Target, a VapC family toxin of a type II toxin-antitoxin system from Prosthecobacter sp.: MSLTIDGSVWIAAADATDKFHQPSRDLLRKIVAAGIAVIQPAFGSTEVACALARRLRDGVQGQQLTRSLMNRMVTSEIAMDTAFLNEAENIGTSQFLRGADALYATVARQSQSPLVSWDNEHLQRADGITPIDWLAANP

Starting design, an 80-residue minibinder: SRRRRRRRRAAMERFKRIVQELLREASSAGNPAEQQEVLDRFDIDEIQELMERLRDEDDEDEEDRAETQRYFQIFLLLML

The site was largely helical. It combined nonpolar target residues (Ala13, Ala14, Leu28, Leu56, Leu65, Leu69), polar ones (Gln61, Gln64, Ser68, Asn71) and several arginines (Arg25, Arg29, Arg55, Arg57, Arg72). The binder met it with helices 1, 2 and 4, the loop after helix 1, and its C-terminus. All structures and outcomes came from computation, and none was measured experimentally. Each variant was compared with the template, the best design up to that point.

## Variant 1: E63H

With E63H, in helix 4, predicted binding was reduced. Glu63 had formed a salt bridge with target Arg57, whereas His63 kept no stable contact. Histidine is mostly uncharged at neutral pH, so the lost charge pairing may explain the drop. The starting design remained the template.

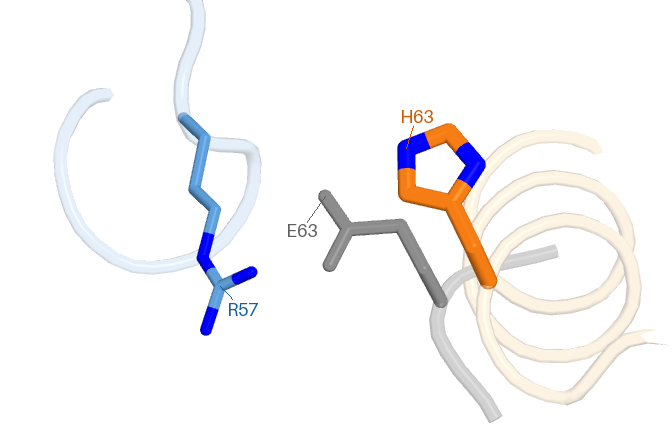
E63H and target Arg57, with the old side chain in gray, the new one in orange and target residues in blue. Only one of the repeated predictions is pictured each time, with dashes for its possible hydrogen bonds; the discussion ignores those that don't recur across predictions.

## Variant 2: A26M+G30P

A26M+G30P ranked better and became the template. In helix 1, Ala26 had only grazed target Ser68, and the longer Met26 grazed target Arg72 as well. In the following loop, both glycine and proline at position 30 lightly touched target Asn71. These small differences hardly explained the gain. Proline may have stiffened the loop, but neither edit was tested alone.

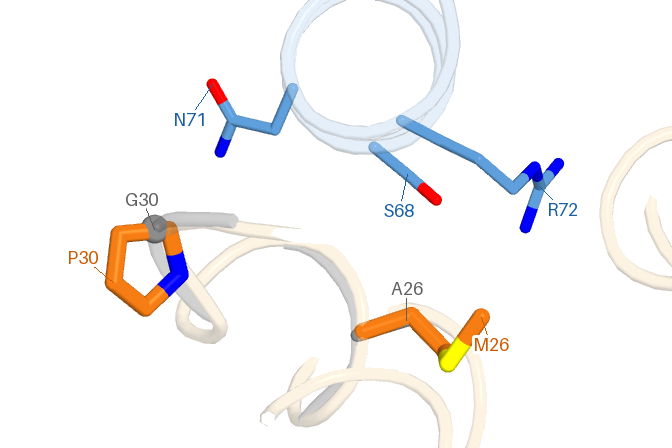
A26M+G30P beside target Ser68, Asn71 and Arg72.

## Variant 3: I18L+L77V

Predicted binding was unchanged by I18L+L77V, and the template stayed. Position 18, in helix 1, had no lasting target contact with either side chain. In helix 4, Leu77 had rested against target Ala13, Ala14 and Leu65. Val77 gave up Ala13 but met target Leu69, while binder Ile74 gained contact with target Leu65. The nonpolar patch apparently accommodated a smaller aliphatic residue through repacking.

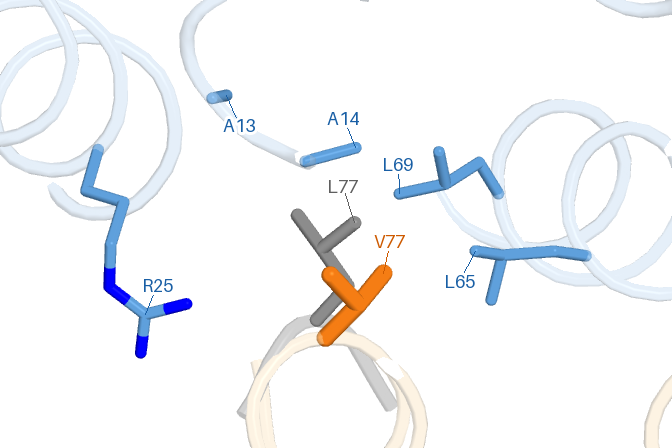
L77V among target Ala13, Ala14, Leu65 and Leu69.

## Variant 4: M26Y+R70A

M26Y+R70A was far less likely to bind, by the model, and was dropped. The complex could not be placed reliably, so the new contacts were unknown. Met26 had been marginal at the interface, but Arg70, in helix 4, had lain against target Leu56 and hydrogen-bonded to its backbone. Alanine cannot make that side-chain bond, although the bulky tyrosine could also have been responsible.

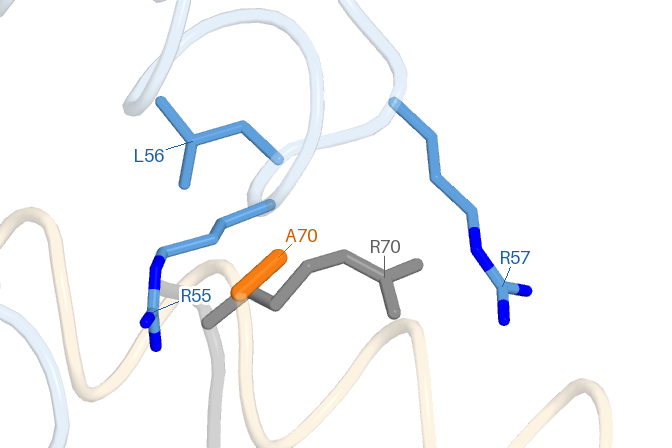
R70A near target Arg55, Leu56 and Arg57.

## Variant 5: L78V

L78V, in helix 4, was predicted to be neutral and was not kept. The shorter valine lost the contact Leu78 had made with target Leu65, but retained the backbone hydrogen bond to target Arg72. That side-chain contact therefore seemed dispensable in this template.

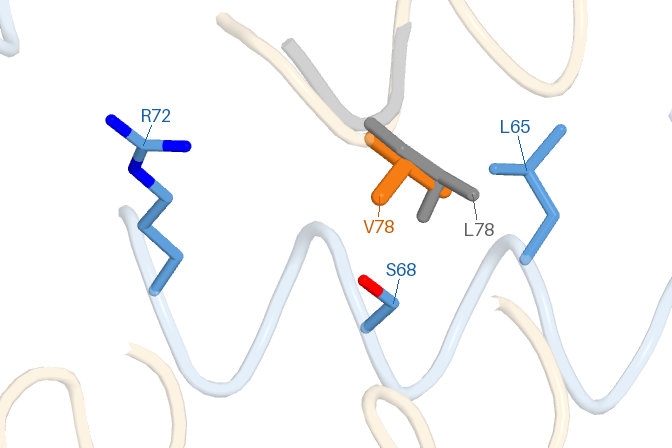
L78V with target Leu65, Ser68 and Arg72.

## Variant 6: Q73M

Predicted affinity was higher with Q73M, which was carried into the template. Gln73, in helix 4, had leaned on target Ala16. Met73 instead settled against target Ala14, Arg55 and Leu56. A flexible, nonpolar side chain probably suited this surface better than an amide, since it could cover the alanine, the leucine and perhaps the arginine's hydrocarbon stem without burying a strongly polar group.

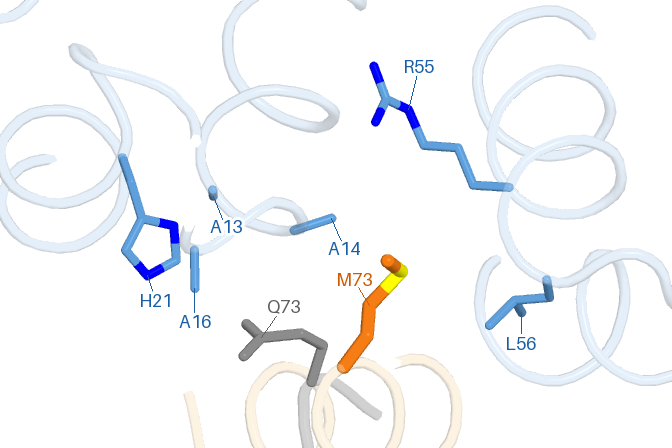
Q73M among target Ala14, Ala16, Arg55 and Leu56.

## Variant 7: P30K+R70H

P30K+R70H ranked worse, leaving the template as it was. Lys30 brushed target Asn71, as proline had. His70 stayed against target Leu56, but its hydrogen bond went to the backbone of target Arg55 instead, and the like-charge approach to target Arg57 disappeared. Binder Pro32 lost contact with target Arg72, and binder Met73 with target Arg55. These losses may have outweighed any relief of repulsion, though the two edits could not be separated.

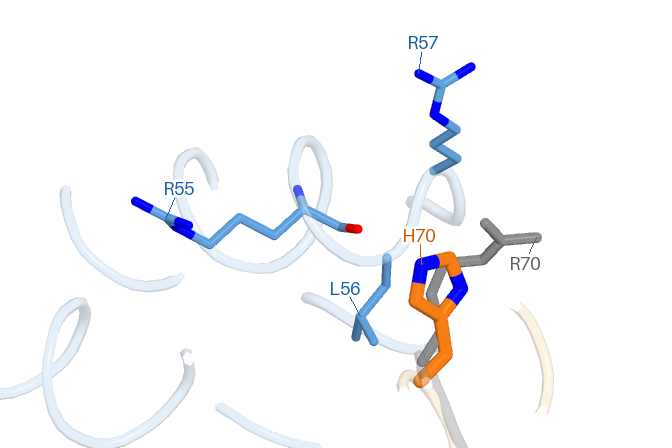
R70H alongside target Arg55, Leu56 and Arg57.

## Variant 8: R24A

R24A, in helix 1, made no real difference to predicted binding and was set aside. Both arginine and alanine only skimmed target Gln64, suggesting that the long, charged side chain had contributed little to the interface.

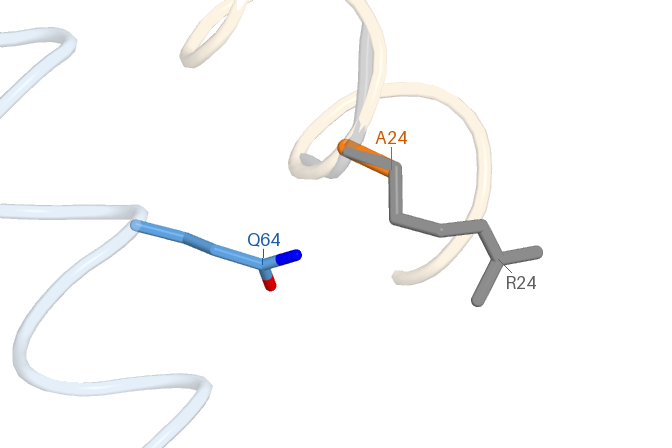
R24A next to target Gln64.

## Variant 9: E63D

E63D ranked about level with the template, which was retained. In this template Glu63 only brushed target Arg57, and the shorter Asp63 had no persistent contact. Unlike in the first variant, there was no salt bridge to lose and the negative charge was conserved. Either difference could account for the tolerance.

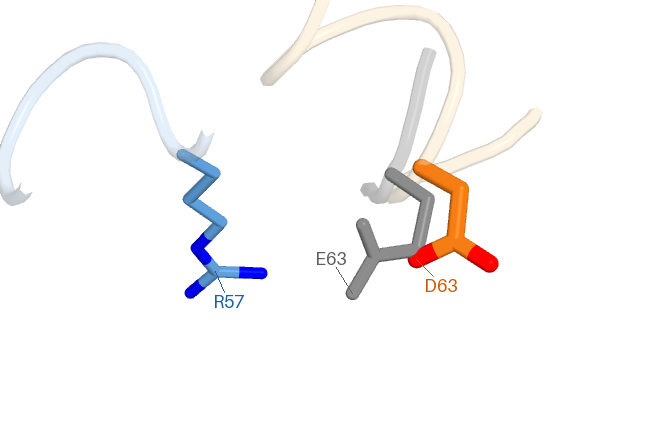
E63D near target Arg57.

## Variant 10: L80I

Predicted affinity was essentially the same with L80I, so leucine stayed. At the binder's C-terminus, Leu80 had lain against target Arg25 and Leu28. Ile80 kept both and added target Arg29 and Met73, while binder Gln35 gained a hydrogen bond to target Arg72. The extra contacts brought no clear benefit, and the two similarly sized aliphatic residues appeared interchangeable.

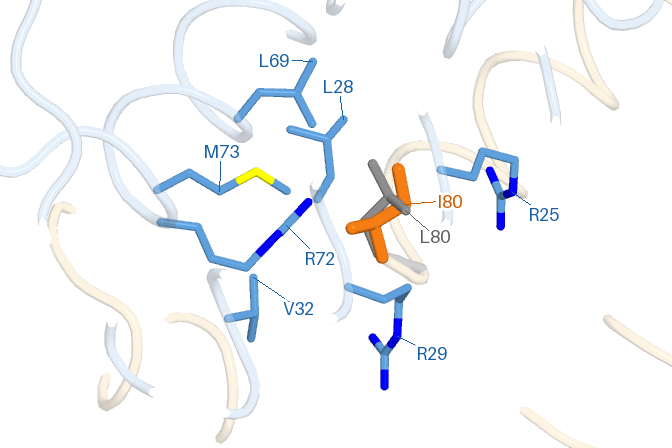
L80I among target Arg25, Leu28, Arg29 and Met73.

## Variant 11: Y71L+M73N

Y71L+M73N, both in helix 4, was predicted to be deleterious and was discarded. Position 71 only grazed target Gln61 before and after. Asn73 gave up methionine's close fit with target Ala14, Arg55 and Leu56, and lightly touched target Ala14, Asp15 and Ala16. Binder Arg70 and Leu76 lost hydrogen bonds and binder Leu78 left target Leu65, although binder Ser27 and Leu80 gained backbone bonds. Given the earlier result for Q73M, the short, polar asparagine was the likelier cause, but it was not isolated.

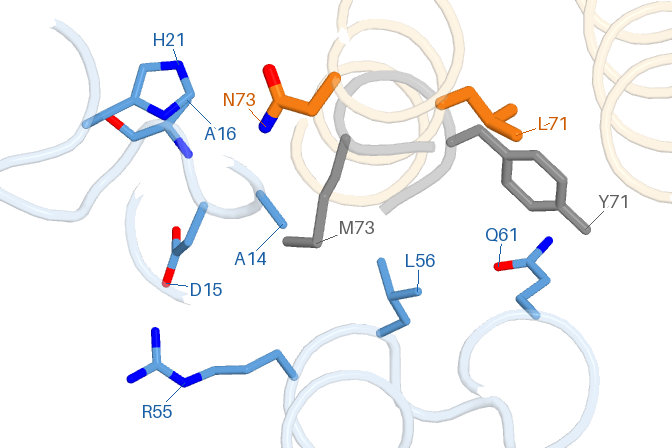
Y71L+M73N with target Ala14, Asp15, Ala16, Arg55, Leu56 and Gln61.

## Variant 12: L80R

L80R sharply reduced predicted binding and was not adopted. Arg80 still lay along target Arg25 and gained a backbone hydrogen bond to target Arg72, but it lost target Leu28 and brought positive charge close to target Arg25 and Arg29. Repulsion and the loss of nonpolar contact together offered a plausible explanation.

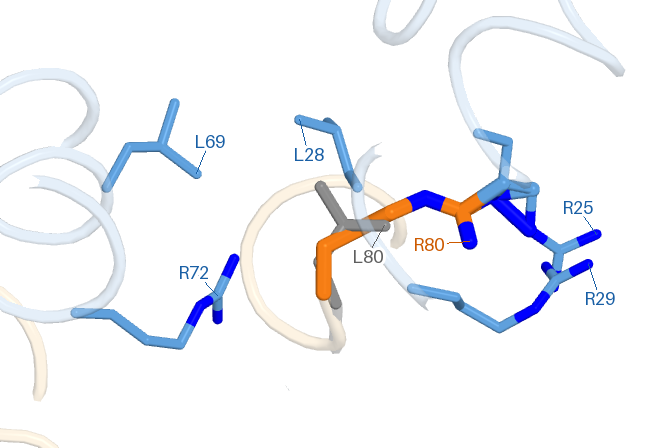
L80R facing target Arg25, Leu28, Arg29 and Arg72.

## Variant 13: Q35E+L78V

Q35E+L78V ranked much worse, and the template was kept. Gln35, in helix 2, had hydrogen-bonded to the backbone of target Ser68. Glu35 lost that bond and stayed against target Arg72 without forming a salt bridge. Val78 lost target Leu65 and made a backbone bond to target Arg72. Binder Ala29 and Pro32 also lost their respective contacts with target Asn71 and Arg72.

Since L78V alone had been neutral in an earlier template, Q35E was the likelier cause. Glutamine's amide can donate a hydrogen bond to a backbone carbonyl, which a charged glutamate cannot.

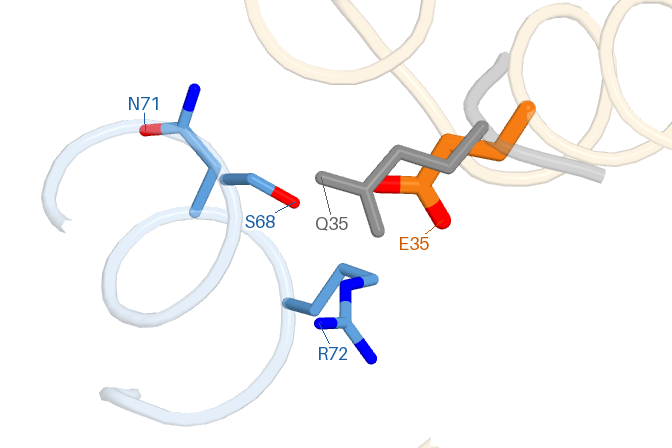
Q35E with target Ser68, Asn71 and Arg72.

## Variant 14: A29Q+L80Y

For A29Q+L80Y, predicted affinity was far lower, and neither edit was retained. Loop residue 29 kept its backbone hydrogen bond to target Asn71. Tyr80 preserved leucine's contacts with target Arg25 and Leu28 and added a backbone bond to target Arg72. Binder Gln35 and Ile74 gained contacts, while binder Leu76 lost its backbone bond to target Arg25. The aromatic ring may have fitted poorly, but the contacts did not explain so large a drop.

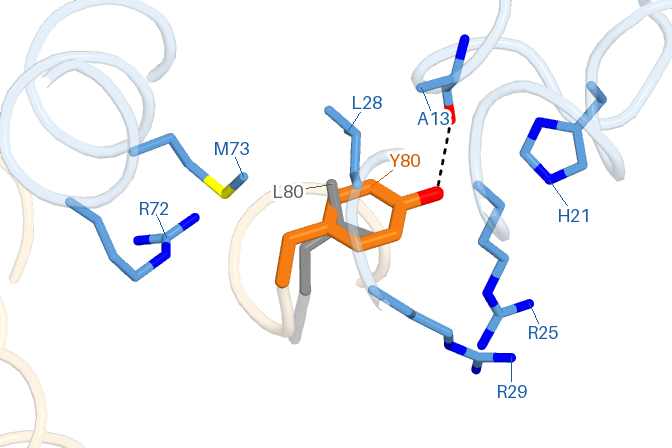
L80Y beside target Arg25, Leu28, Arg29 and Arg72.

## Variant 15: I74F+L77W

I74F+L77W, both in helix 4, was predicted to be strongly deleterious and was rejected. Phe74 kept isoleucine's contact with target Leu56 and extended to target Gln61 and Leu65. Trp77 kept leucine's contacts with target Ala13, Ala14, Leu65 and Leu69, and added hydrogen bonds to target Leu65, Ser68 and Arg72. However, binder Leu23 lost target Gln61, and binder Met73 shifted from target Ala14 toward Ala16. The two large rings may have crowded their neighbors, although the contacts alone did not account for the size of the loss.

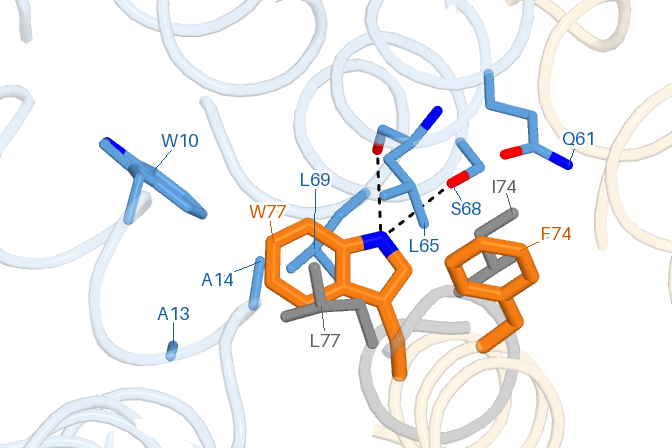
I74F+L77W among target Ala13, Ala14, Gln61, Leu65, Ser68 and Leu69.

## Variant 16: A29E+L80D

A29E+L80D made binding much less likely, by the model, and the template stood. Glu29 lost the backbone hydrogen bond to target Asn71 and only brushed that residue. Asp80 formed a salt bridge with target Arg25 but gave up leucine's nonpolar contacts, including target Leu28. Either edit could have done the damage, and the new charge pair was not enough to offset it.

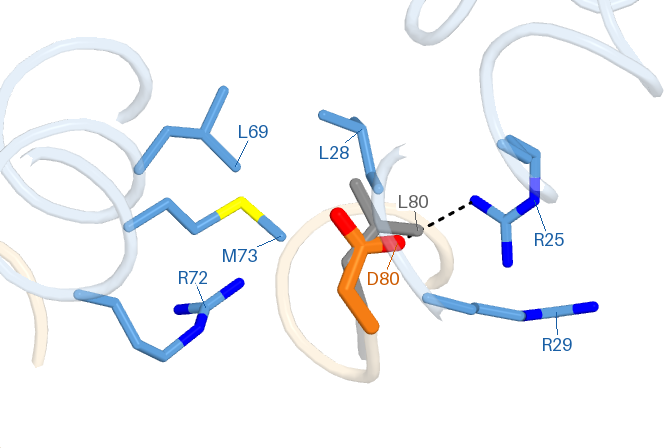
L80D near target Arg25, Leu28 and Arg29.

## Variant 17: P32A

P32A, in helix 2, left predicted binding unchanged and was not carried forward. Pro32 had rested against target Arg72, whereas Ala32 made only glancing contact with target Asn71 and Arg72. The proline ring's contact apparently mattered little on its own.

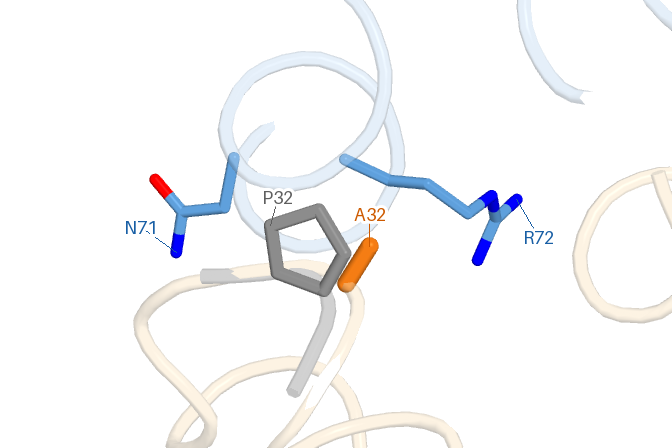
P32A beside target Asn71 and Arg72.

## Variant 18: L23V+R70F

L23V+R70F ranked far below the template and was dropped. No dependable binding arrangement emerged. Leu23, in helix 1, had nestled against target Gln61, Gln64 and Leu65, which a shorter valine might not span. Phenylalanine at position 70 could not reproduce arginine's hydrogen bond to the backbone of target Leu56. Either loss, or both, could have undone the interface.

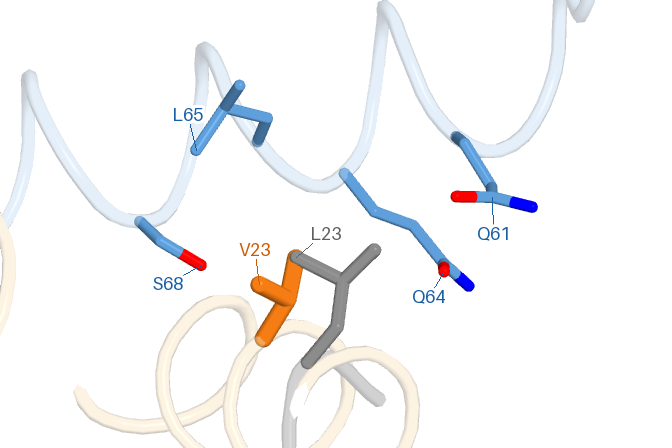
L23V with target Gln61, Gln64, Leu65 and Ser68.

## Variant 19: S27R+L80W

With S27R+L80W, predicted binding was greatly reduced, and the template was retained. The model gave no trustworthy placement from which to read new contacts. Ser27, in helix 1, had sat against target Gln64, and Leu80 against target Arg25 and Leu28. Both replacements were much larger, so crowding was possible at either position.

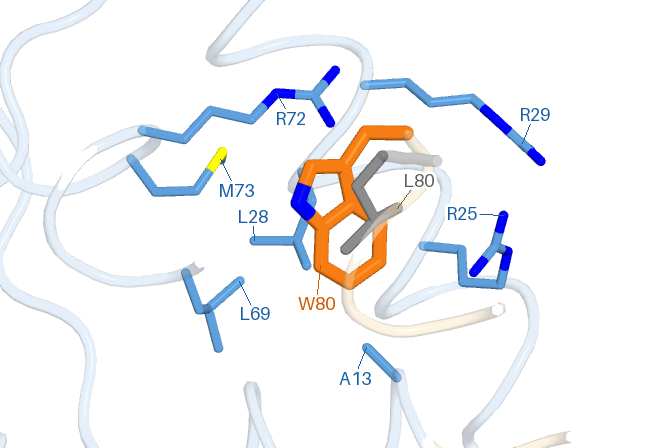
L80W near target Arg25, Leu28, Arg29 and Arg72.

## The resulting design

The best design carried A26M+G30P+Q73M, ranked better than the start and had a confidently predicted interface.

Final sequence: SRRRRRRRRAAMERFKRIVQELLREMSSAPNPAEQQEVLDRFDIDEIQELMERLRDEDDEDEEDRAETQRYFMIFLLLML

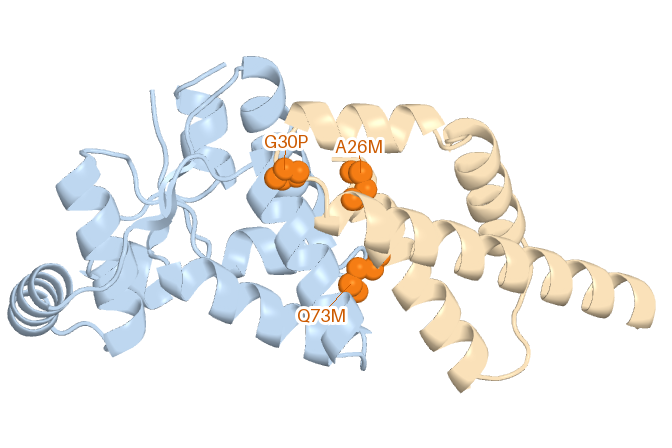
The whole final complex, with the target in pale blue, the binder in pale orange and the side chains that differ from the start as orange spheres.

## What the predictions favored

The predictions favored a nonpolar, aliphatic face on binder helix 4. Methionine at position 73, against target Ala14, Arg55 and Leu56, was the one individually demonstrated gain. Beside it, Ile74 covered target Leu56, and Leu77 covered target Ala13, Ala14, Leu65 and Leu69. Valine was tolerated at 77 or 78. At position 80, leucine or isoleucine suited target Arg25 and Leu28. In helix 1, Leu23 and the small Ser27 met the surface around target Gln64, while Met26 and loop residue Pro30 were favored as a pair.

Hydrogen bonds surrounded this face. Binder Arg70 and Gln35 bonded to the backbone of target Leu56 and Ser68, respectively, and the backbone of binder Ala29 and Leu76 bonded to target Asn71 and Arg25. Every variant replacing Arg70 or Gln35 ranked worse, though always with a second edit, so the predictions tentatively favored keeping both donors. Binder positions 24 and 32 accepted alanine, and position 63 accepted aspartate but fared worse with histidine.

The clearest thing to avoid was arginine at position 80, close to the target's own arginines. Paired edits also argued against aromatics at 74, 77 and 80, a short polar residue at 73, and acids at 29, 35 and 80, despite the nearby positive charges. Extra contacts or a new salt bridge did not by themselves mean better predicted binding.